Nanobody mutations against an Actinomycetes acyl carrier protein

The binder covers a mostly helical surface of acyl carrier protein from Actinomycetes, where a patch of aliphatic side chains lies among glutamates and aspartates. Structures and binding outcomes alike come from computational prediction here, not from measurement.

Target sequence: MAYSEKEILDGLAEIIDEIAGVPAAEVTPEKSFVDDLDIDSLSMVEIAVAAQDKFGVEIPDDQLKDLKTVQDVINYIQK

Starting nanobody (VHH): DVQLVESGGGLVQPGGSLRLSCAASESISNFLVMAWYRQGPGEQRELVAVITYRGRTYYADSVKGRFTISRDNAKNMVYLLMSNLRPEDTAVYYCNRSSRGPWGQGTQVTVSS

Folding the sequences together gives this model.
Amino acid sequence: MAYSEKEILDGLAEIIDEIAGVPAAEVTPEKSFVDDLDIDSLSMVEIAVAAQDKFGVEIPDDQLKDLKTVQDVINYIQK
Amino acid sequence: DVQLVESGGGLVQPGGSLRLSCAASESISNFLVMAWYRQGPGEQRELVAVITYRGRTYYADSVKGRFTISRDNAKNMVYLLMSNLRPEDTAVYYCNRSSRGPWGQGTQVTVSS
Repeated sequence: MAYSEKEILDGLAEIIDEIAGVPAAEVTPEKSFVDDLDIDSLSMVEIAVAAQDKFGVEIPDDQLKDLKTVQDVINYIQK
Repeated sequence: DVQLVESGGGLVQPGGSLRLSCAASESISNFLVMAWYRQGPGEQRELVAVITYRGRTYYADSVKGRFTISRDNAKNMVYLLMSNLRPEDTAVYYCNRSSRGPWGQGTQVTVSS
């Protein structure tokens, strides 16, 4: 079963809140992890691992660096 | 707040093994991730290994193939099995549910002849 964009956004917001302490309401598709949400590199790795687990996807490290916004991750998971 | 106590560190020769333990004050079953970190002398804290609540694992490149993270939800324990230890693994090791802290005292691992 494919996930809807809303399901992915809601799941990412929960993950980011728990790991990085960013309130889930601030996590919207246009937000940049670094520039808007101030998420550091350690938290980003943990968020990526949790997202791969929750959505059943693989995100290689070399592709992870290219996912700059929440929407980028949503698009990746929906592939 | 959950309290985490690290133990199992010590002095070990290169090539040796240690198992670190992390005891949690409350159930870890619902934590999205648990992780081990380390901080060497004069260095920033770095991520060593992550385990998710479903058991997916991640390892830093420097420890892949030598370290194994595991969890025992019934005992509220997280472990780091370290094998084939090297002098560069010398650090204070910490466990946590996030890289943001708060941090415990950690457990010292020293790899030296």

Numbering runs sequentially along each chain rather than by an antibody scheme. Target residues are always labelled as such; all others belong to the binder.

At the start, CDR1 rests on target I15, E18 and I19, and CDR2 covers the helix bearing target V45, V49, Q52 and D53. CDR3 spans from target E18, I19 and A20 to target L42, S43 and E46. In the framework, Y37 hydrogen-bonds to target E46 and L47 leans on target V45. Each candidate is built from and compared with the template, meaning the best design so far.

1. T52N alters a CDR2 threonine that sits against target V49 and D53 and hydrogen-bonds to the aspartate. Modelled in complex with the target, the candidate is seemingly a far weaker binder than the template. No reliable binding arrangement emerges. Asparagine is also polar, but probably cannot reproduce threonine's compact pairing of methyl and hydroxyl.

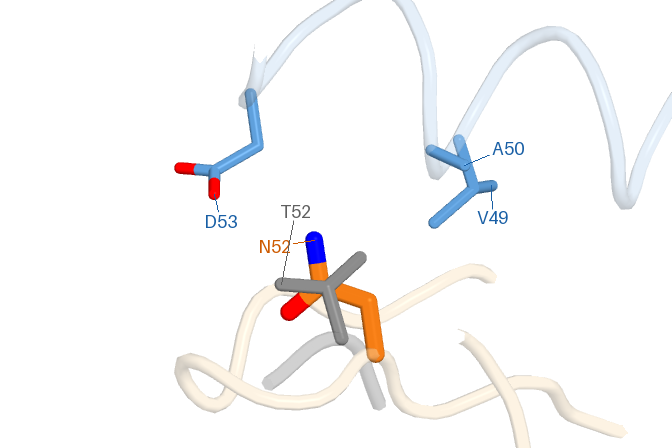
T52N, with the old side chain in gray, the new one in orange, and target V49, A50 and D53 in blue. These views use one predicted model apiece and draw its polar contacts as dashes; the text counts only contacts that most of the models share.

2. R54N replaces a CDR2 arginine that contacts target D53 and hydrogen-bonds to its backbone. Candidate versus template: they are predicted to bind about the same, and the template stays. N54 also touches and hydrogen-bonds to target D53, suggesting that a long, positive side chain is unnecessary here.

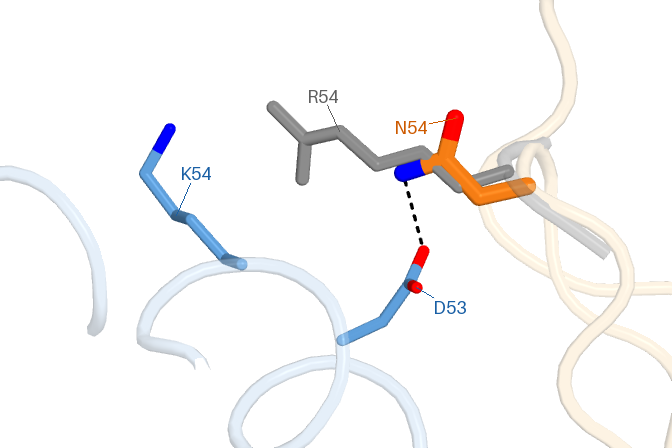
R54N beside target D53 and K54.

3. T52I and Y58M in CDR2 come with R100H in CDR3. T52 engages target V49 and D53, Y58 covers target V45 and V49, and R100 touches target A20 while hydrogen-bonding to the backbone of target I19. It seems from the prediction that this candidate binds far less strongly than the template. It cannot be placed with confidence. Losing the T52 hydroxyl may contribute, but the three effects cannot be separated.

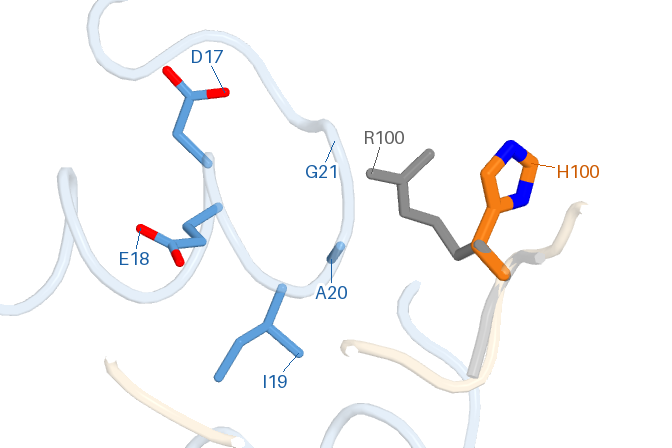
R100H near target D17 through G21, with the candidate laid onto the template's pose.

4. A35K, R54Y and R97N change one residue in each CDR. A35 only grazes target E46, R54 contacts target D53, and R97 forms a salt bridge with target E18. Once these mutations are made, the binder is expected to grip far more loosely than the template does. Its position on the target is uncertain. Lysine might crowd a space suited to alanine, though no mutation can be singled out.

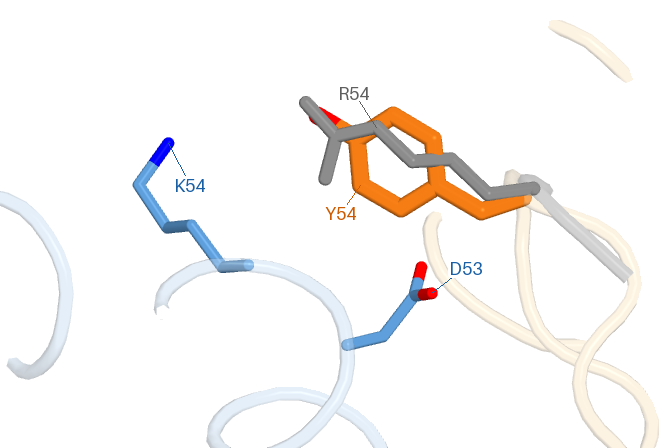
R54Y near target D53 and K54, with the candidate superimposed on the template's pose.

5. T52Y and R54K replace two CDR2 residues that hydrogen-bond to target D53, with T52 also touching target V49. The modelled candidate appears to be a much weaker binder than the template, and yields no dependable complex. Lysine is a conservative replacement, so the bulky ring at position 52 is the likelier cause, although it is not tested alone.

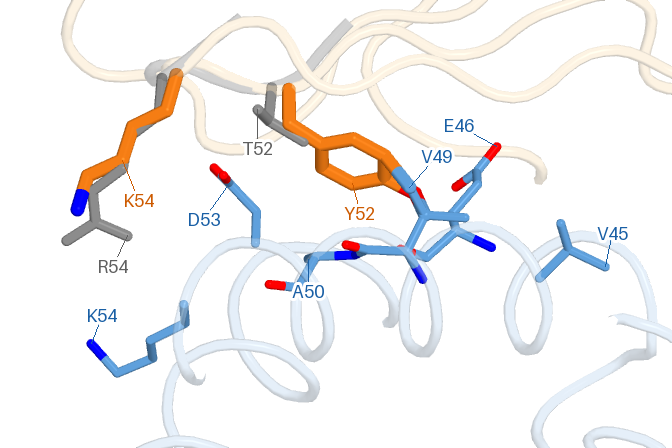
T52Y and R54K with target V45, E46, V49, A50, D53 and K54.

6. Y53N and R56I both lie in CDR2. Y53 hardly reaches target D53. R56 lies across target V49, Q52 and D53, hydrogen-bonds to the backbone of target Q52, and forms a salt bridge with target E58. Set against the template, the candidate is predicted to bind tighter, and it becomes the new template. N53 remains marginal, I56 touches only target D53, and V33 loses target I19. These sparser contacts do not explain the gain, which belongs to the pair jointly.

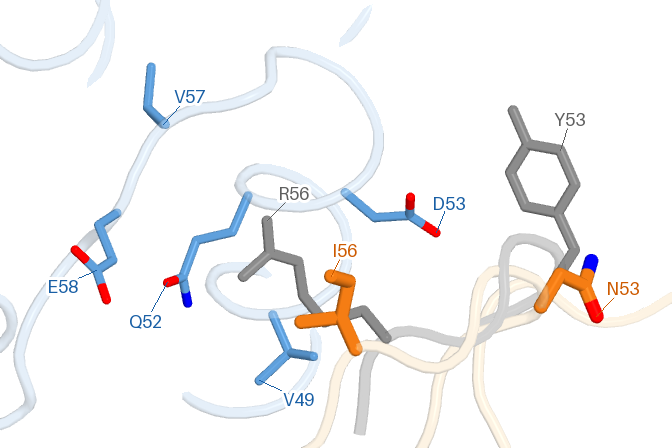
R56I and Y53N with target V49, Q52, D53, V57 and E58.

7. L32Y in CDR1 accompanies R97G in CDR3. L32 rests on target I15 and E18, and R97 pairs with the charge of that glutamate. The candidate seems, as computed, to bind less strongly than the template. Y32 keeps leucine's partners and adds contact with target E14, a hydrogen bond to it, and a backbone hydrogen bond to target E18, which G97 scarcely reaches. L47 gains target E46, but S99 leaves target L42 and R100 loses its bond to target I19. A disturbed CDR3 may outweigh the additions, with either mutation responsible.

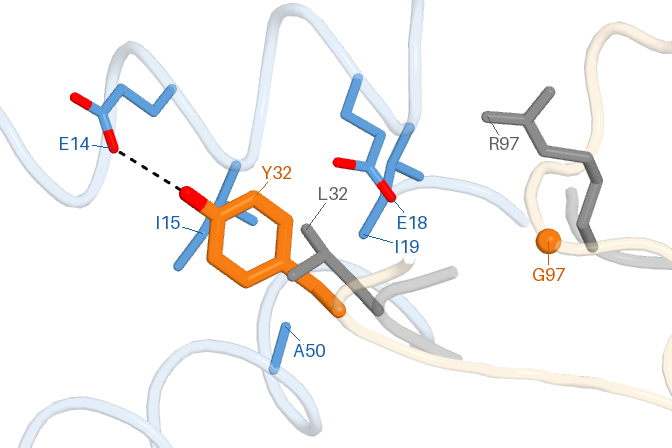
L32Y and R97G with target E14, I15, E18, I19 and A50.

8. R100K changes the CDR3 arginine that hydrogen-bonds to the backbone of target I19 and lies over target A20 and G21. With this mutation, the predicted grip is looser than the template's. K100 keeps target A20 but bonds instead to the backbone of target D38. V33 and S98 gain contacts with target I19, and S99 with target E46. Positive charge alone is apparently insufficient; arginine's flat guanidinium group may fit this helix end better.

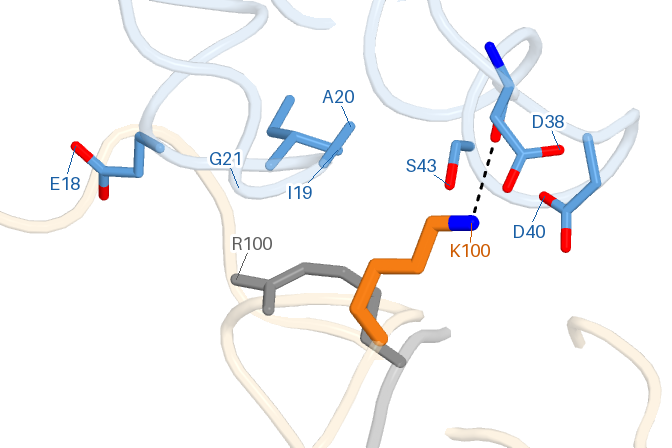
R100K with target E18 through G21, D38, D40 and S43.

9. Y58L removes a CDR2 ring that now spans target V45, V49 and D61. In the modelled complex, the candidate looks a far weaker binder than the template. L58 retains both valines but loses target D61, and the hydrogen bond from T52 to target D53 disappears. Tyrosine's reach and broad face probably help seat the whole loop.

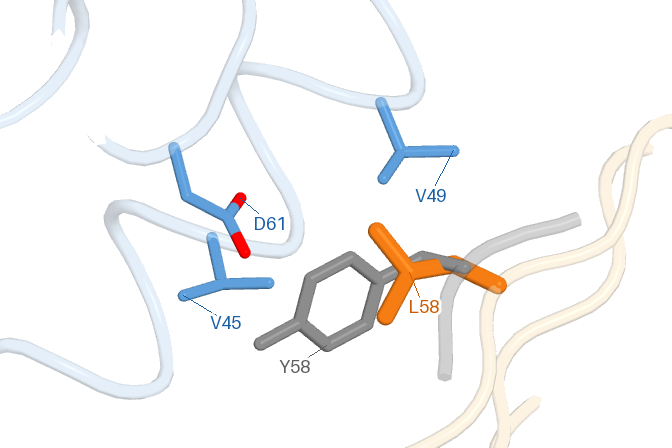
Y58L with target V45, V49 and D61.

10. V50W and R54T alter CDR2, where V50 meets target V49 and R54 now forms a salt bridge with target D53. Candidate versus template: the candidate is predicted to bind far more weakly. No trustworthy placement is found. Since position 54 accepts asparagine, tryptophan overfilling a snug valine-to-valine contact is the more plausible, though unproven, cause.

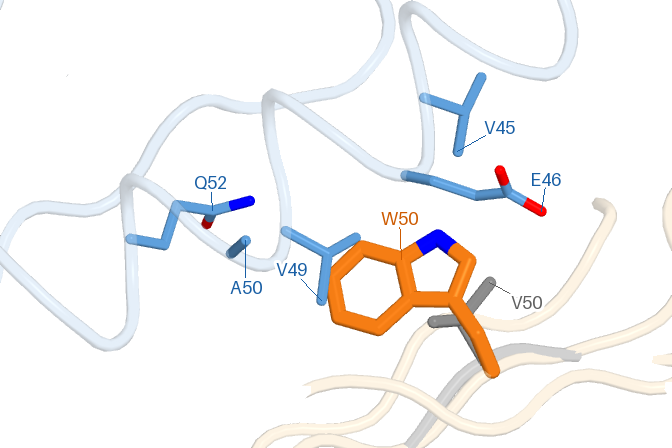
V50W near target V45, E46, V49, A50 and Q52, with the candidate laid onto the template's pose.

11. V33N in CDR1 comes with S99H in CDR3. V33 touches target A50. S99 touches target L42 and hydrogen-bonds to target S43 and, through its own backbone, to target E46. It seems from modelling that the candidate binds about as strongly as the template, which is retained. N33 bonds to the backbone of target E46, H99 preserves serine's contacts while adding a bond to target D40, and L47 gains target L42. The added hydrogen bonds may only repay the cost of taking polar groups out of water.

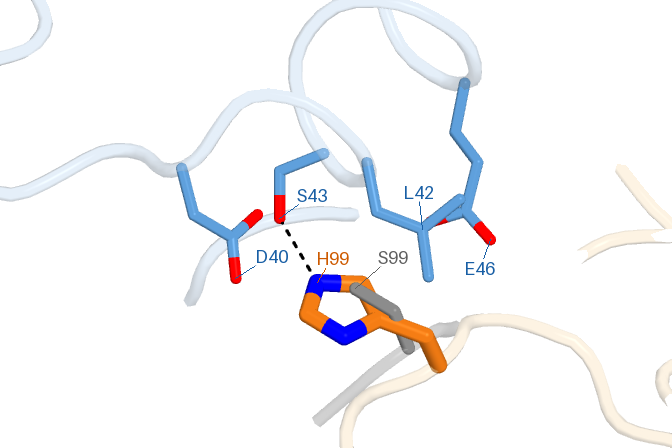
S99H with target D40, L42, S43 and E46.

12. F31I replaces a CDR1 phenylalanine that just brushes target E18. Once it is made, the binder is expected to hold the target more loosely than the template does. I31 is equally peripheral. L32 gains target A50 and V33 gains target I19, while S99 loses its backbone hydrogen bond to target E46. The effect looks indirect, perhaps because the ring supports the shape of the loops.

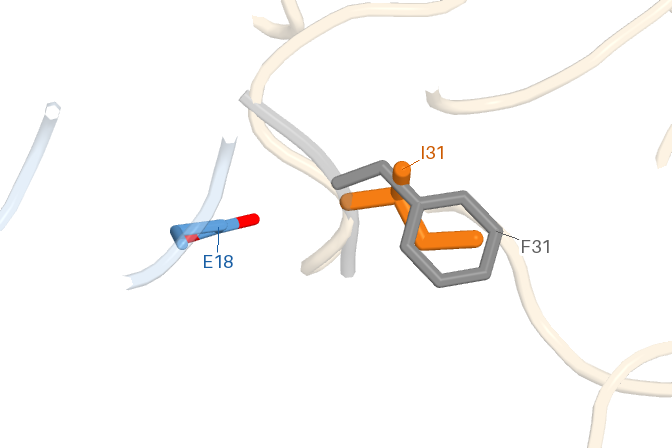
F31I beside target E18.

13. R54G in CDR2 joins R97K and S98A in CDR3. R54 and R97 form salt bridges with target D53 and E18 respectively, while S98 skims target I19 and E46. Modelled with the target, the candidate is seemingly a stronger binder, and it takes over as template. G54 hydrogen-bonds to target D53 through its backbone, K97 has no persistent partner, and A98 settles against target I19. Close backbone approach and nonpolar packing may be worth more than the salt bridges, but no single mutation can be credited.

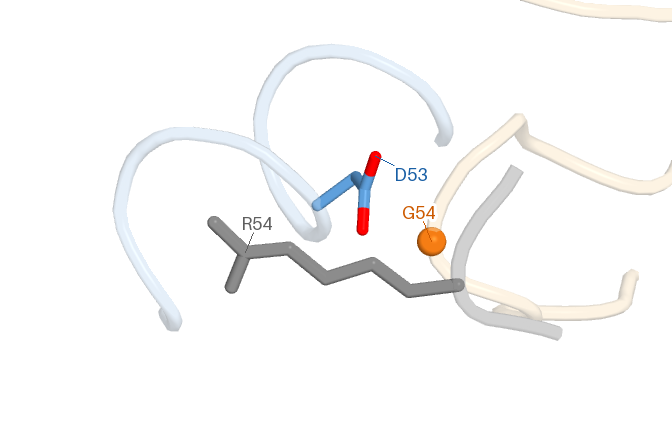
R54G beside target D53.

14. V33I enlarges a CDR1 valine that now makes only glancing contact with target E46 and A50. Against the template, the candidate is computed to bind tighter, and it is carried forward. I33 presses against target E46, and S99 gains a further hydrogen bond to that residue. The extra carbon plausibly fills a gap and steadies the glutamate.

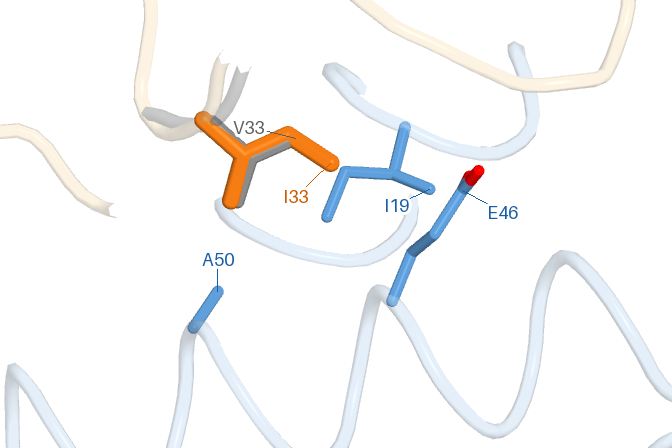
V33I with target I19, E46 and A50.

15. T52Q lengthens the CDR2 residue that touches target V49 and hydrogen-bonds to target D53. The prediction suggests that this candidate binds far less strongly than the template. Q52 touches both partners but lacks the hydrogen bond. G54 loses its bond to target D53 too, and Y58 loses target V49 and a hydrogen bond to target D61. Binder D61 comes close to the like-charged target D61. Although L32 gains target I19 and K97 pairs with target E18, the longer side chain appears to unseat CDR2.

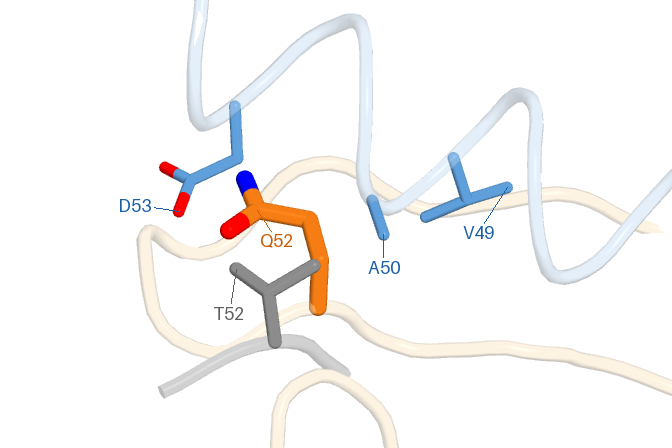
T52Q with target V49, A50 and D53.

16. I56V trims a CDR2 isoleucine now resting on target Q52 and D53. After this mutation, the binder is predicted to grip about as tightly as the template, which stays. V56 reaches the same residues, so isoleucine's extra carbon seems to add little.

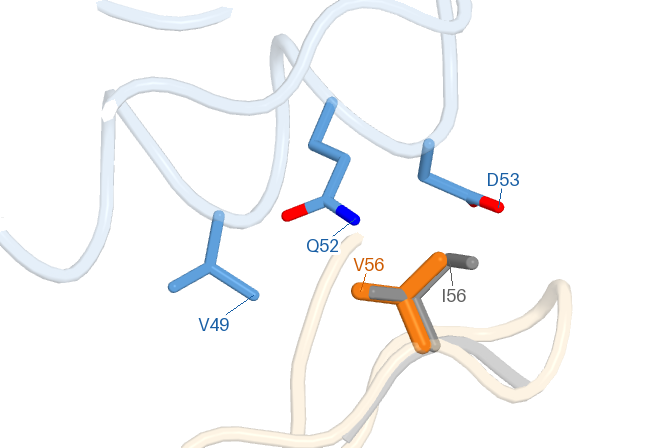
I56V with target V49, Q52 and D53.

The best design overall is candidate 14, carrying V33I, Y53N, R54G, R56I, R97K and S98A. It is predicted to bind far more strongly than the starting nanobody, with a confidently modelled interface.

Final sequence: DVQLVESGGGLVQPGGSLRLSCAASESISNFLIMAWYRQGPGEQRELVAVITNGGITYYADSVKGRFTISRDNAKNMVYLLMSNLRPEDTAVYYCNKASRGPWGQGTQVTVSS

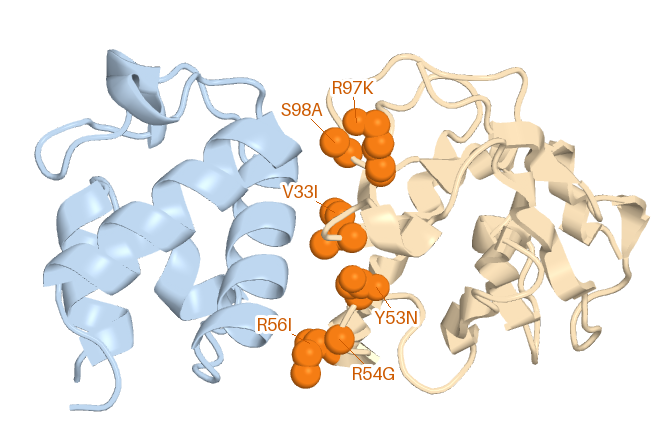
The final complex, with the target in pale blue, the binder in pale orange, and side chains that differ from the start as orange spheres.

On this target, the predictions favor close nonpolar packing, anchored by well-placed hydrogen bonds. L47, V50, T52 and Y58 cover target V45 and V49. Position 52 is best kept as threonine, small and able to bond to target D53, and position 58 as tyrosine, long enough to reach target D61. Either isoleucine or valine serves at 56, and glycine or asparagine can supply the hydrogen bond at 54. Around target E46, the favored arrangement is isoleucine at 33 with hydrogen bonds from Y37 and S99. Over target I15 through G21, it is nonpolar L32 and A98, with arginine rather than lysine at 100.

The predictions argue against larger side chains at 52 and probably at 50, and against trading the rings at 31 and 58 for aliphatic groups. They also discourage judging a mutation by added contacts or complementary charge alone: although the surface is acidic, the best design gives up the salt bridges at 54, 56 and 97.